Target, a bacterial peptide chain release factor domain-containing protein: MNYLKNKALLNFYAGAGGVDAQDWTSMLLRMYQRFCQRRGWSFVVLHQSFGEQDGTKSASCEVGGDSCYEILKGEFGVHRLVRISPFSAKKLRHTSFALVEVIPEIAAVDLKINPNDLRVDTFKSSGPGGQYLQKTETAVRITHIPTGISASVQSERSQGQNKEKAMQILYSKLLQKMEETKAKELSELKTDVKIEWGSQIRSYVLNPYQMIKDHRTGTKSSQPDKVLDGDLDKFLNDRT

Starting design, a 70-residue minibinder: GRARFERFRAELRRRARRLKRELGPFFTKADALRAAMEFMNDNGEEFQENFSDDEAWEIIEEALRIYRER

Folding the sequences together gives this model.
């Protein structure tokens, strides 16, 4: 399989914590956006679903940069925030969970899919974008019916461009699922291999003390504001 | 209390097992984690008000347990 060396897909999903988790998901999205800005990498929000108070319920993003998948792949997992909630009148400390997925992107030519297995839906773009985007059904969702996997894209101005991108993202998701299936089978044959990513938690504690801890590697930072503004190199370099 | 949490954990287990049956060989760790996240977000008020951080983590671990079942 030929992955695009300079592309990666980042997907974000809010978990436990209600509006706090949706805000946390927005903070994570911004953290990676800032990280990409620092490196001169592109970061494009392909689709974003908003929740209450403009938090993020889910988002799909594309990163472009040299070796970005290899650099970011270990970010796949559950990210936990502990802070005094800005949404609590009693200023209670809340824990919020969000999932970050990191998927390699492929060229569309590497996988052939039966067109009869696909469902294409169009819809109006969501969020605080321009009114033109809200009036026109330019956003596209393509679903692979047998697996239930879908890709939604609203980032381009035309439905045709969004459809082409959605198809490419769908191929990448399907391929990633196939590779994960292979890795599962191989792990079952090699008895001593531990499964490391996908379930790891990085904890971001802002109150009563400030500490970010990567539970996979033990790496720590006492500067969560810098990390949440995109200074991630400490956590990325320790995996190499 | 704890009985209430165990009913929620059982419901997550049922959802994860249904998803595993539907996806068959295509069911992955990512699917299990996403199902747990969606479940907890769908029940956000309960998890925010009535369940501890450890109990929220038990939901994640339950989904991973279903993923690891052979």
């Amino acid at each position: 399989m030929n992955y695009l060396k300079n592309k990666a897909l980042l997907n974000f999903y809010a978990g436990a914590g209600g509006v706090d988790a949706q805000d946390w998901t927005s903070m994570l999205l911004r953290m990676y956006q800032r990280f990409c800005q620092r490196r001169g990498w592109s970061f494009v929000v392909l689709h974003q679903s908003f929740g209450e108070q403009d938090g993020t319920k889910s988002a799909s993003c594309e990163v472009g940069g040299d070796s970005c998948y290899e650099i970011l792949k270990g970010e796949f997992g559950v990210h936990r925030l502990v802070r005094i909630s800005p949404f609590s009148a009693k200023k209670l400390r809340h824990t919020s969970f969000a999932l970050v997925e990191v998927i390699p992107e492929i060229a569309a030519v590497d996988l052939k899919i039966n067109p009869n297995d696909l469902r294409v839906d169009t819809f109006k773009s969501s969020g605080p974008g321009g009114q033109y985007l809200q009036k026109t059904e330019t956003a596209v969702r393509i679903t692979h019916i047998p697996t239930g996997i879908s890709a939604s894209v609203q980032s381009e101005r035309s439905q045709g461009q969004n459809k082409e991108k959605a198809m490419q993202i769908l191929y990448s998701k399907l391929l990633q699922k196939m590779e994960e299936t292979k890795a599962k089978e191989l792990s079952e044959l090699k008895t001593d291999v531990k499964i490391e990513w996908g379930s790891q938690i990085r904890s971001y504690v802002l109150n009563p003390y400030q500490m970010i801890k990567d539970h996979r590697t033990g790496t720590k930072s006492s500067q969560p504001d810098k990390v949440l503004d995109g200074d991630l190199d400490k956590f990325l370099n320790d995996r190499t | 209390g704890r009985a209430r949490f165990e009913r929620f954990r059982a419901e997550l287990r049922r959802r994860a097992r249904r998803l595993k049956r539907e996806l068959g060989p295509f069911f992955t760790k990512a699917d299990a984690l996403r199902a747990a996240m969606e479940f907890m977000n769908d029940n956000g008020e309960e998890f925010q008000e009535n369940f501890s951080d450890d109990e929220a983590w038990e939901i994640i671990e339950e989904a991973l347990r279903i993923y690891r079942e052979r």

The site centers on target strands carrying Y13 to A16, V78, R80 and H94 to L99. On one side lie the G17–G18 loop and the helix bearing D20 and Q22. On the other lie F76, the T147 loop and a helix running through K177 to K184. The binder meets this surface mainly with helices 2 and 4 and the loop before helix 2. Every structure here is computed, and every effect on binding is a call made from a predicted interface, not a measurement.

Trial 1 is N41I. The binder's N41, in helix 2, rests against target A14 and G15. The predicted verdict is an impaired binder. The variant has no reliable docked position, so its contacts cannot be read. A branched, nonpolar side chain may be a poor partner for the exposed backbone here.

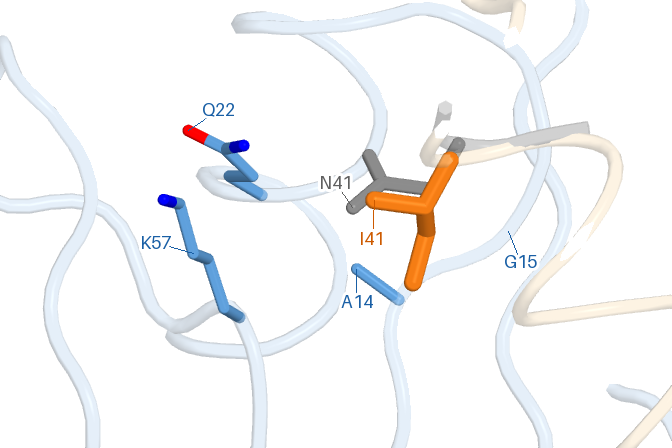
N41I beside target A14, G15, Q22 and K57, with the old side chain in gray, the new one in orange and target residues in blue. These views use one predicted model apiece and draw its polar contacts as dashes; a bond that most other predictions lack is treated as absent in the text.

Trial 2 is K29M. K29, early in binder helix 2, hydrogen bonds to the backbone of target W197. In the modelled complex, the variant binds about as favorably as the parent sequence, the best design so far. Methionine lies against W197 instead, while binder R34 comes near the like-charged target K177. The gains and losses may cancel, and the mutation is not kept.

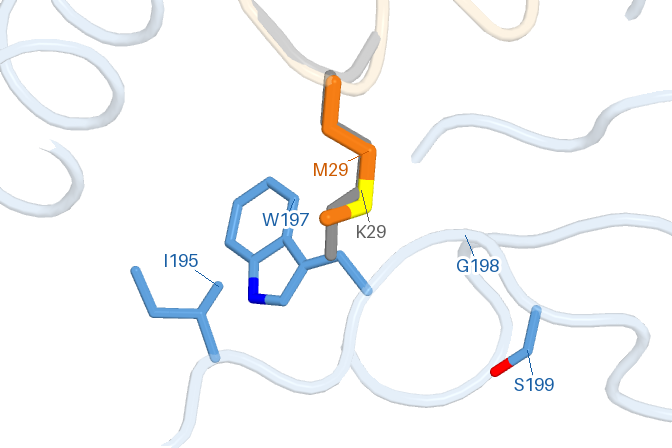
K29M with target I195, W197, G198 and S199.

Trial 3 is F26L. The binder's loop residue F26 touches target T147 and K177 and makes a backbone hydrogen bond to K177. Against the parent sequence, F26L likely ties on predicted binding. Leucine reaches both residues, although the hydrogen bond goes, binder T28 leaves K177 and R34 again approaches it. An aromatic ring seems dispensable at this stage, but the parent stays.

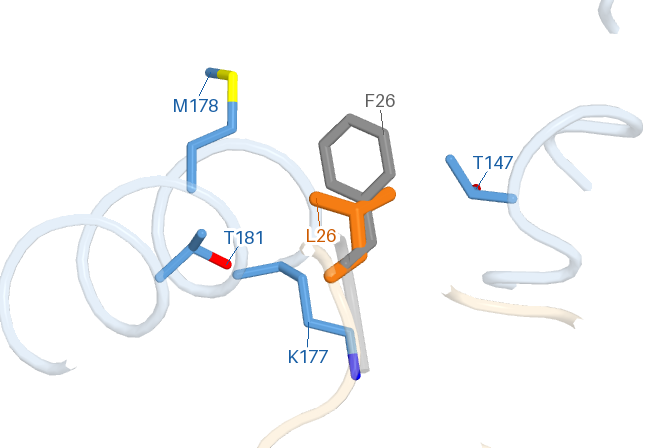
F26L with target T147, K177, M178 and T181.

Trial 4 is L33F. L33, in binder helix 2, sits against target L99 and G198. The prediction is that L33F probably leaves the binder holding the target less tightly. No dependable complex emerges, and one plausible reading is that a rigid ring overfills a space that suits leucine.

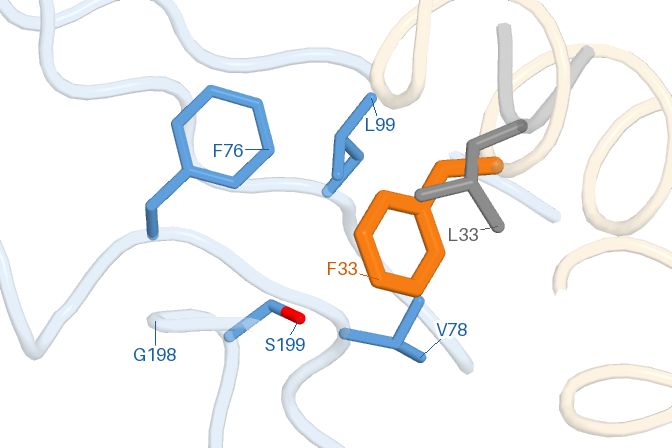
L33F among target F76, V78, L99, G198 and S199.

Trial 5 is D53E. D53, in binder helix 4, touches and hydrogen bonds to target T95. The model estimates that the mutation greatly boosts binding. Glutamate keeps the T95 contacts, lies against F97 and forms a salt bridge with R80, probably because one extra methylene brings its charge within reach. Elsewhere, binder N41 gains hydrogen bonds to the backbone of target G15 and G18, and M37 meets F97, while L23, F26 and K29 give up some contacts. D53E enters the parent sequence.

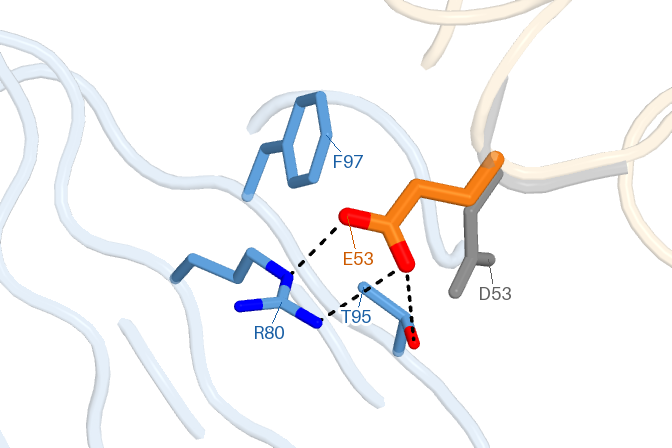
D53E with target R80, T95 and F97.

Trial 6 is N41H. Binder N41 now nestles against target A14, G15 and Q22, hydrogen bonding to Q22 and the backbone of G15 and G18. The computed verdict is a severely impaired binder. Histidine keeps the bonds to G15 and Q22 but only presses against G18, and binder F26 loses target T147. A new salt bridge from binder R34 to target E101 does not compensate. The ring probably cannot match the amide's hydrogen-bonding geometry.

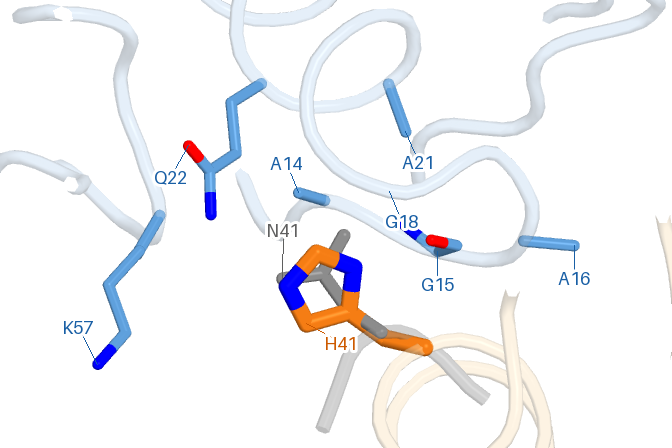
N41H with target A14, G15, A16, G18, A21, Q22 and K57.

Trial 7 combines E53D and I60R in binder helix 4. E53 pairs with target R80 and touches T95 and F97, while I60 leans on F97. In the modelled complex, the variant binds far less favorably than the parent sequence. It finds no trustworthy pose. Shortening the acid likely forfeits the salt bridge, and arginine brings charge to a hydrophobic contact, but the two effects cannot be separated.

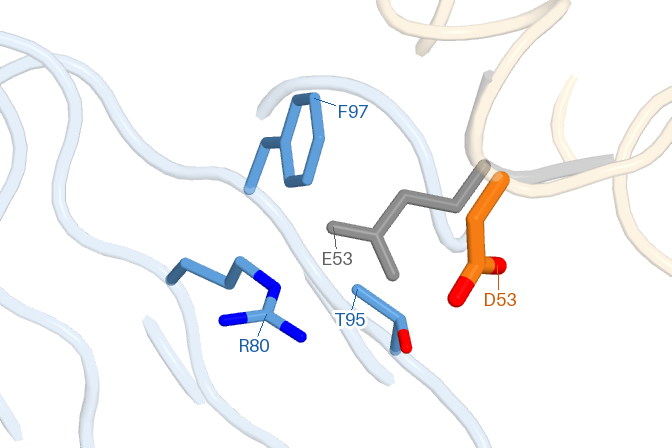
E53D laid onto the earlier design's pose, with target R80, T95 and F97.

Trial 8 is K29H. In the current parent, binder K29 only grazes target E196 and S199. Against that sequence, K29H likely wins on predicted binding. Histidine settles against target F76, so the gain may come from replacing a loosely engaged, flexible chain with a ring that has an aromatic partner. The mutation is carried forward.

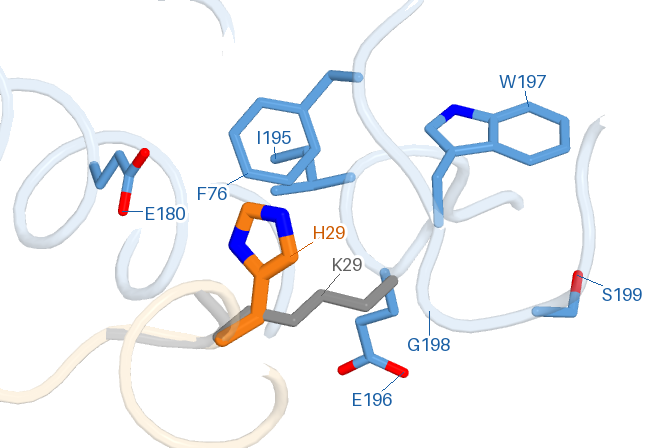
K29H with target F76, E180 and I195 to S199.

Trial 9 tests N41H with H29 in place. Binder N41 still hydrogen bonds to target G15, G18 and Q22. The mutation is predicted to leave the binder holding the target less tightly. The G18 bond again disappears, and binder Q48 slips off target G17, though F26 regains its backbone bond to K177. The repeated loss at G18 suggests a local misfit.

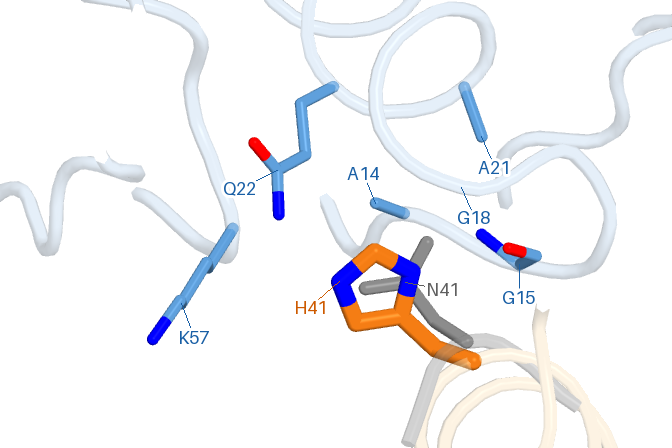
N41H with target A14, G15, G18, A21, Q22 and K57.

Trial 10 is W57S. W57, in binder helix 4, covers target V78, F97 and Q200. The model estimates that the mutation sharply diminishes binding. Serine hydrogen bonds to Q200, and binder I60 picks up V78 and Q200, but N41 loses its bonds to G15, G18 and Q22. The large indole probably both buries hydrophobic surface and holds the binder in register for those distant bonds.

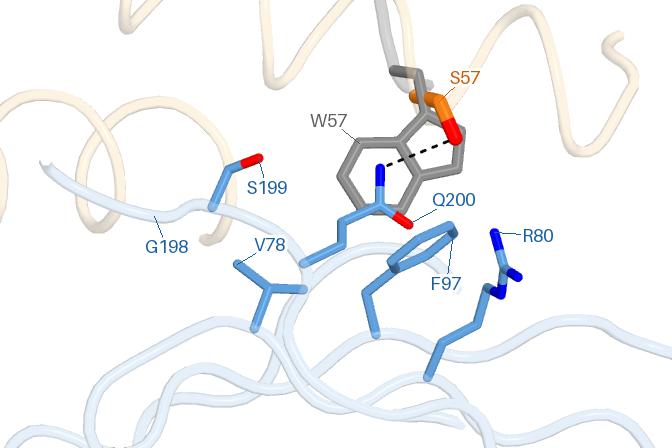
W57S with target V78, R80, F97 and G198 to Q200.

Trial 11 is F8Q. F8, in binder helix 1, has no lasting contact with the target. The predicted verdict is an impaired binder. Glutamine makes no steady contact either, so the interface offers no explanation. F8 may help support the binder's own fold.

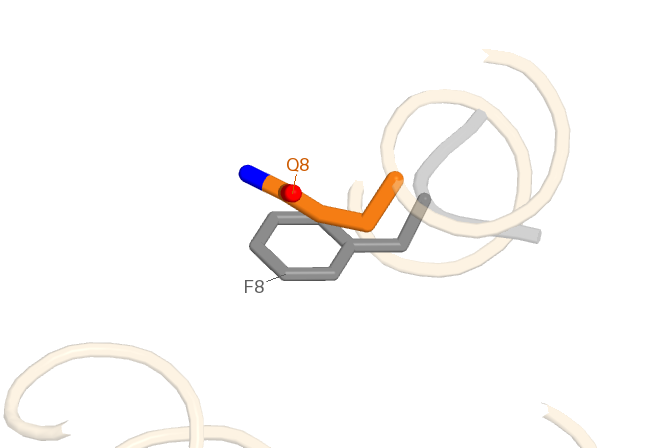
F8Q, with no target residue close enough to be drawn.

Trial 12 combines F26M and R68K. Binder F26 now touches target T147, K177 and M178, while R68, in helix 4, has no regular target partner. In the modelled complex, the variant binds less favorably than the parent sequence. Methionine keeps K177 and M178 but misses T147, K68 stays unengaged, and binder Q48 gains a hydrogen bond to target D20. Losing T147, which leucine retained, may matter, but neither mutation is tested alone.

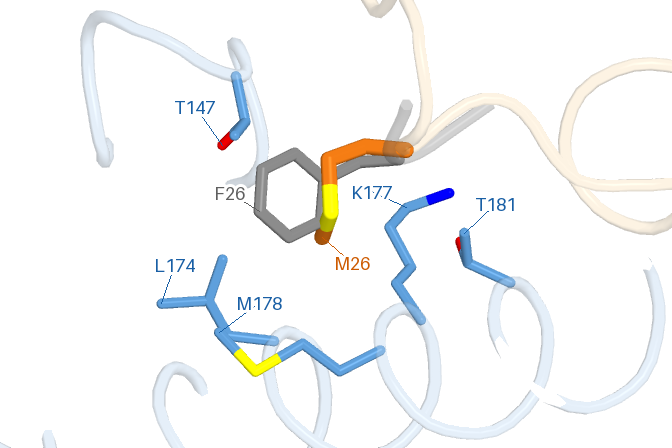
F26M with target T147, L174, K177, M178 and T181.

Trial 13 combines E22R and A56V. E22, in binder helix 1, just brushes target P146, and A56, in helix 4, touches F97. Against the parent sequence, the pair likely wins on predicted binding. Arginine lies against target T147, and valine spans A16 and F97. Binder Q48 trades its G17 contact for a hydrogen bond to D20, and E53 lets go of T95. Fuller packing at either mutated position could explain the gain, so the credit stays with the pair, and both are kept.

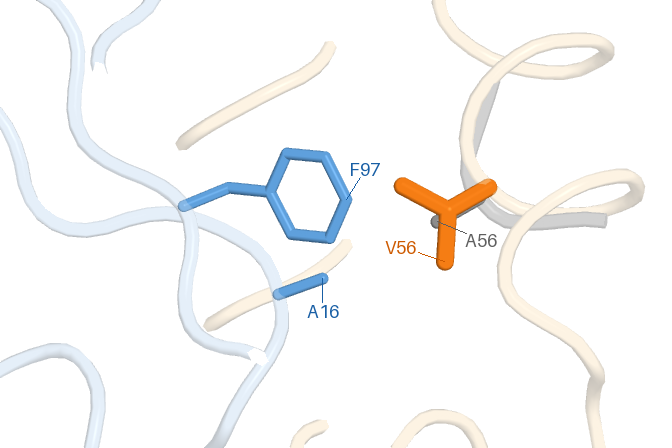
A56V with target A16 and F97.

Trial 14 tests N41H on this new parent, where binder N41 retains its bonds to target G15, G18 and Q22. The prediction is that the variant probably binds less tightly. Histidine once more touches G18 without hydrogen bonding to it. Extra packing seems a poor exchange for that bond in each background tested.

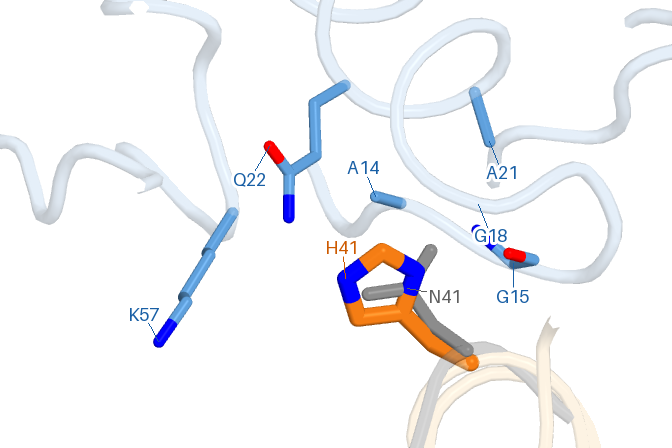
N41H in the R22 and V56 background, with target A14, G15, G18, A21, Q22 and K57.

Trial 15 is N41A, which removes the amide that bonds to those same target residues. The model estimates that it greatly diminishes binding. Alanine touches only G15. Binder L23 and F26 also lose target I149 and T147, respectively, despite new contacts from T28, R34 and M37. Since smaller, branched and ring-shaped replacements all fare worse, the position appears to need asparagine's particular size and polar geometry.

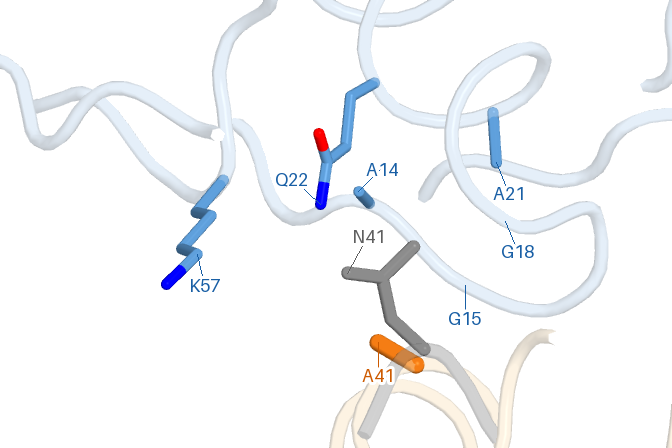
N41A with target A14, G15, G18, A21, Q22 and K57.

The best design carries E22R, K29H, D53E and A56V, and is predicted to bind far better than the start, with a confidently modelled interface: GRARFERFRAELRRRARRLKRRLGPFFTHADALRAAMEFMNDNGEEFQENFSEDEVWEIIEEALRIYRER

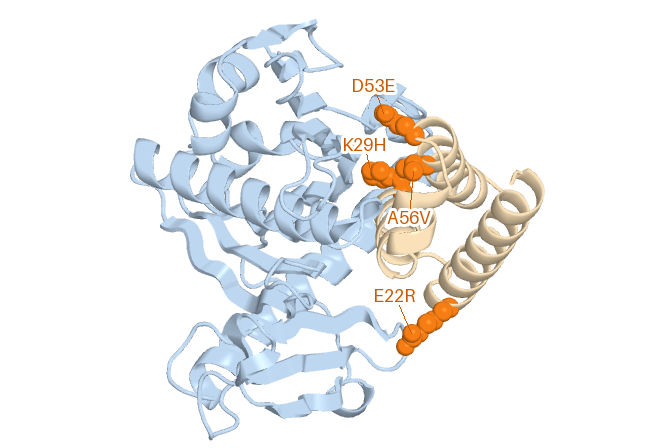
The final complex, with the target in pale blue, the binder in pale orange and side chains that differ from the start as orange spheres.

The predictions favor a binder that joins hydrophobic cover of the target's strands to well-placed polar groups. Binder position 41 wants asparagine, bonding to target Q22 and the backbone of G15 and G18. Position 53 wants glutamate, long enough to reach R80, and position 57 a large hydrophobic group such as tryptophan over V78 and F97. Leucine suits position 33 against L99. Histidine suits position 29, where it meets F76 and, in the final model, hydrogen bonds to E180. Position 26 accepts phenylalanine or, in the starting background, leucine against T147 and K177. R22 and V56 are favored as a pair.

The predictions argue against replacing binder N41, shrinking W57, putting phenylalanine at 33, or adopting the E53D/I60R and F26M/R68K pairs. They also favor keeping F8, even though it makes no steady contact with the target.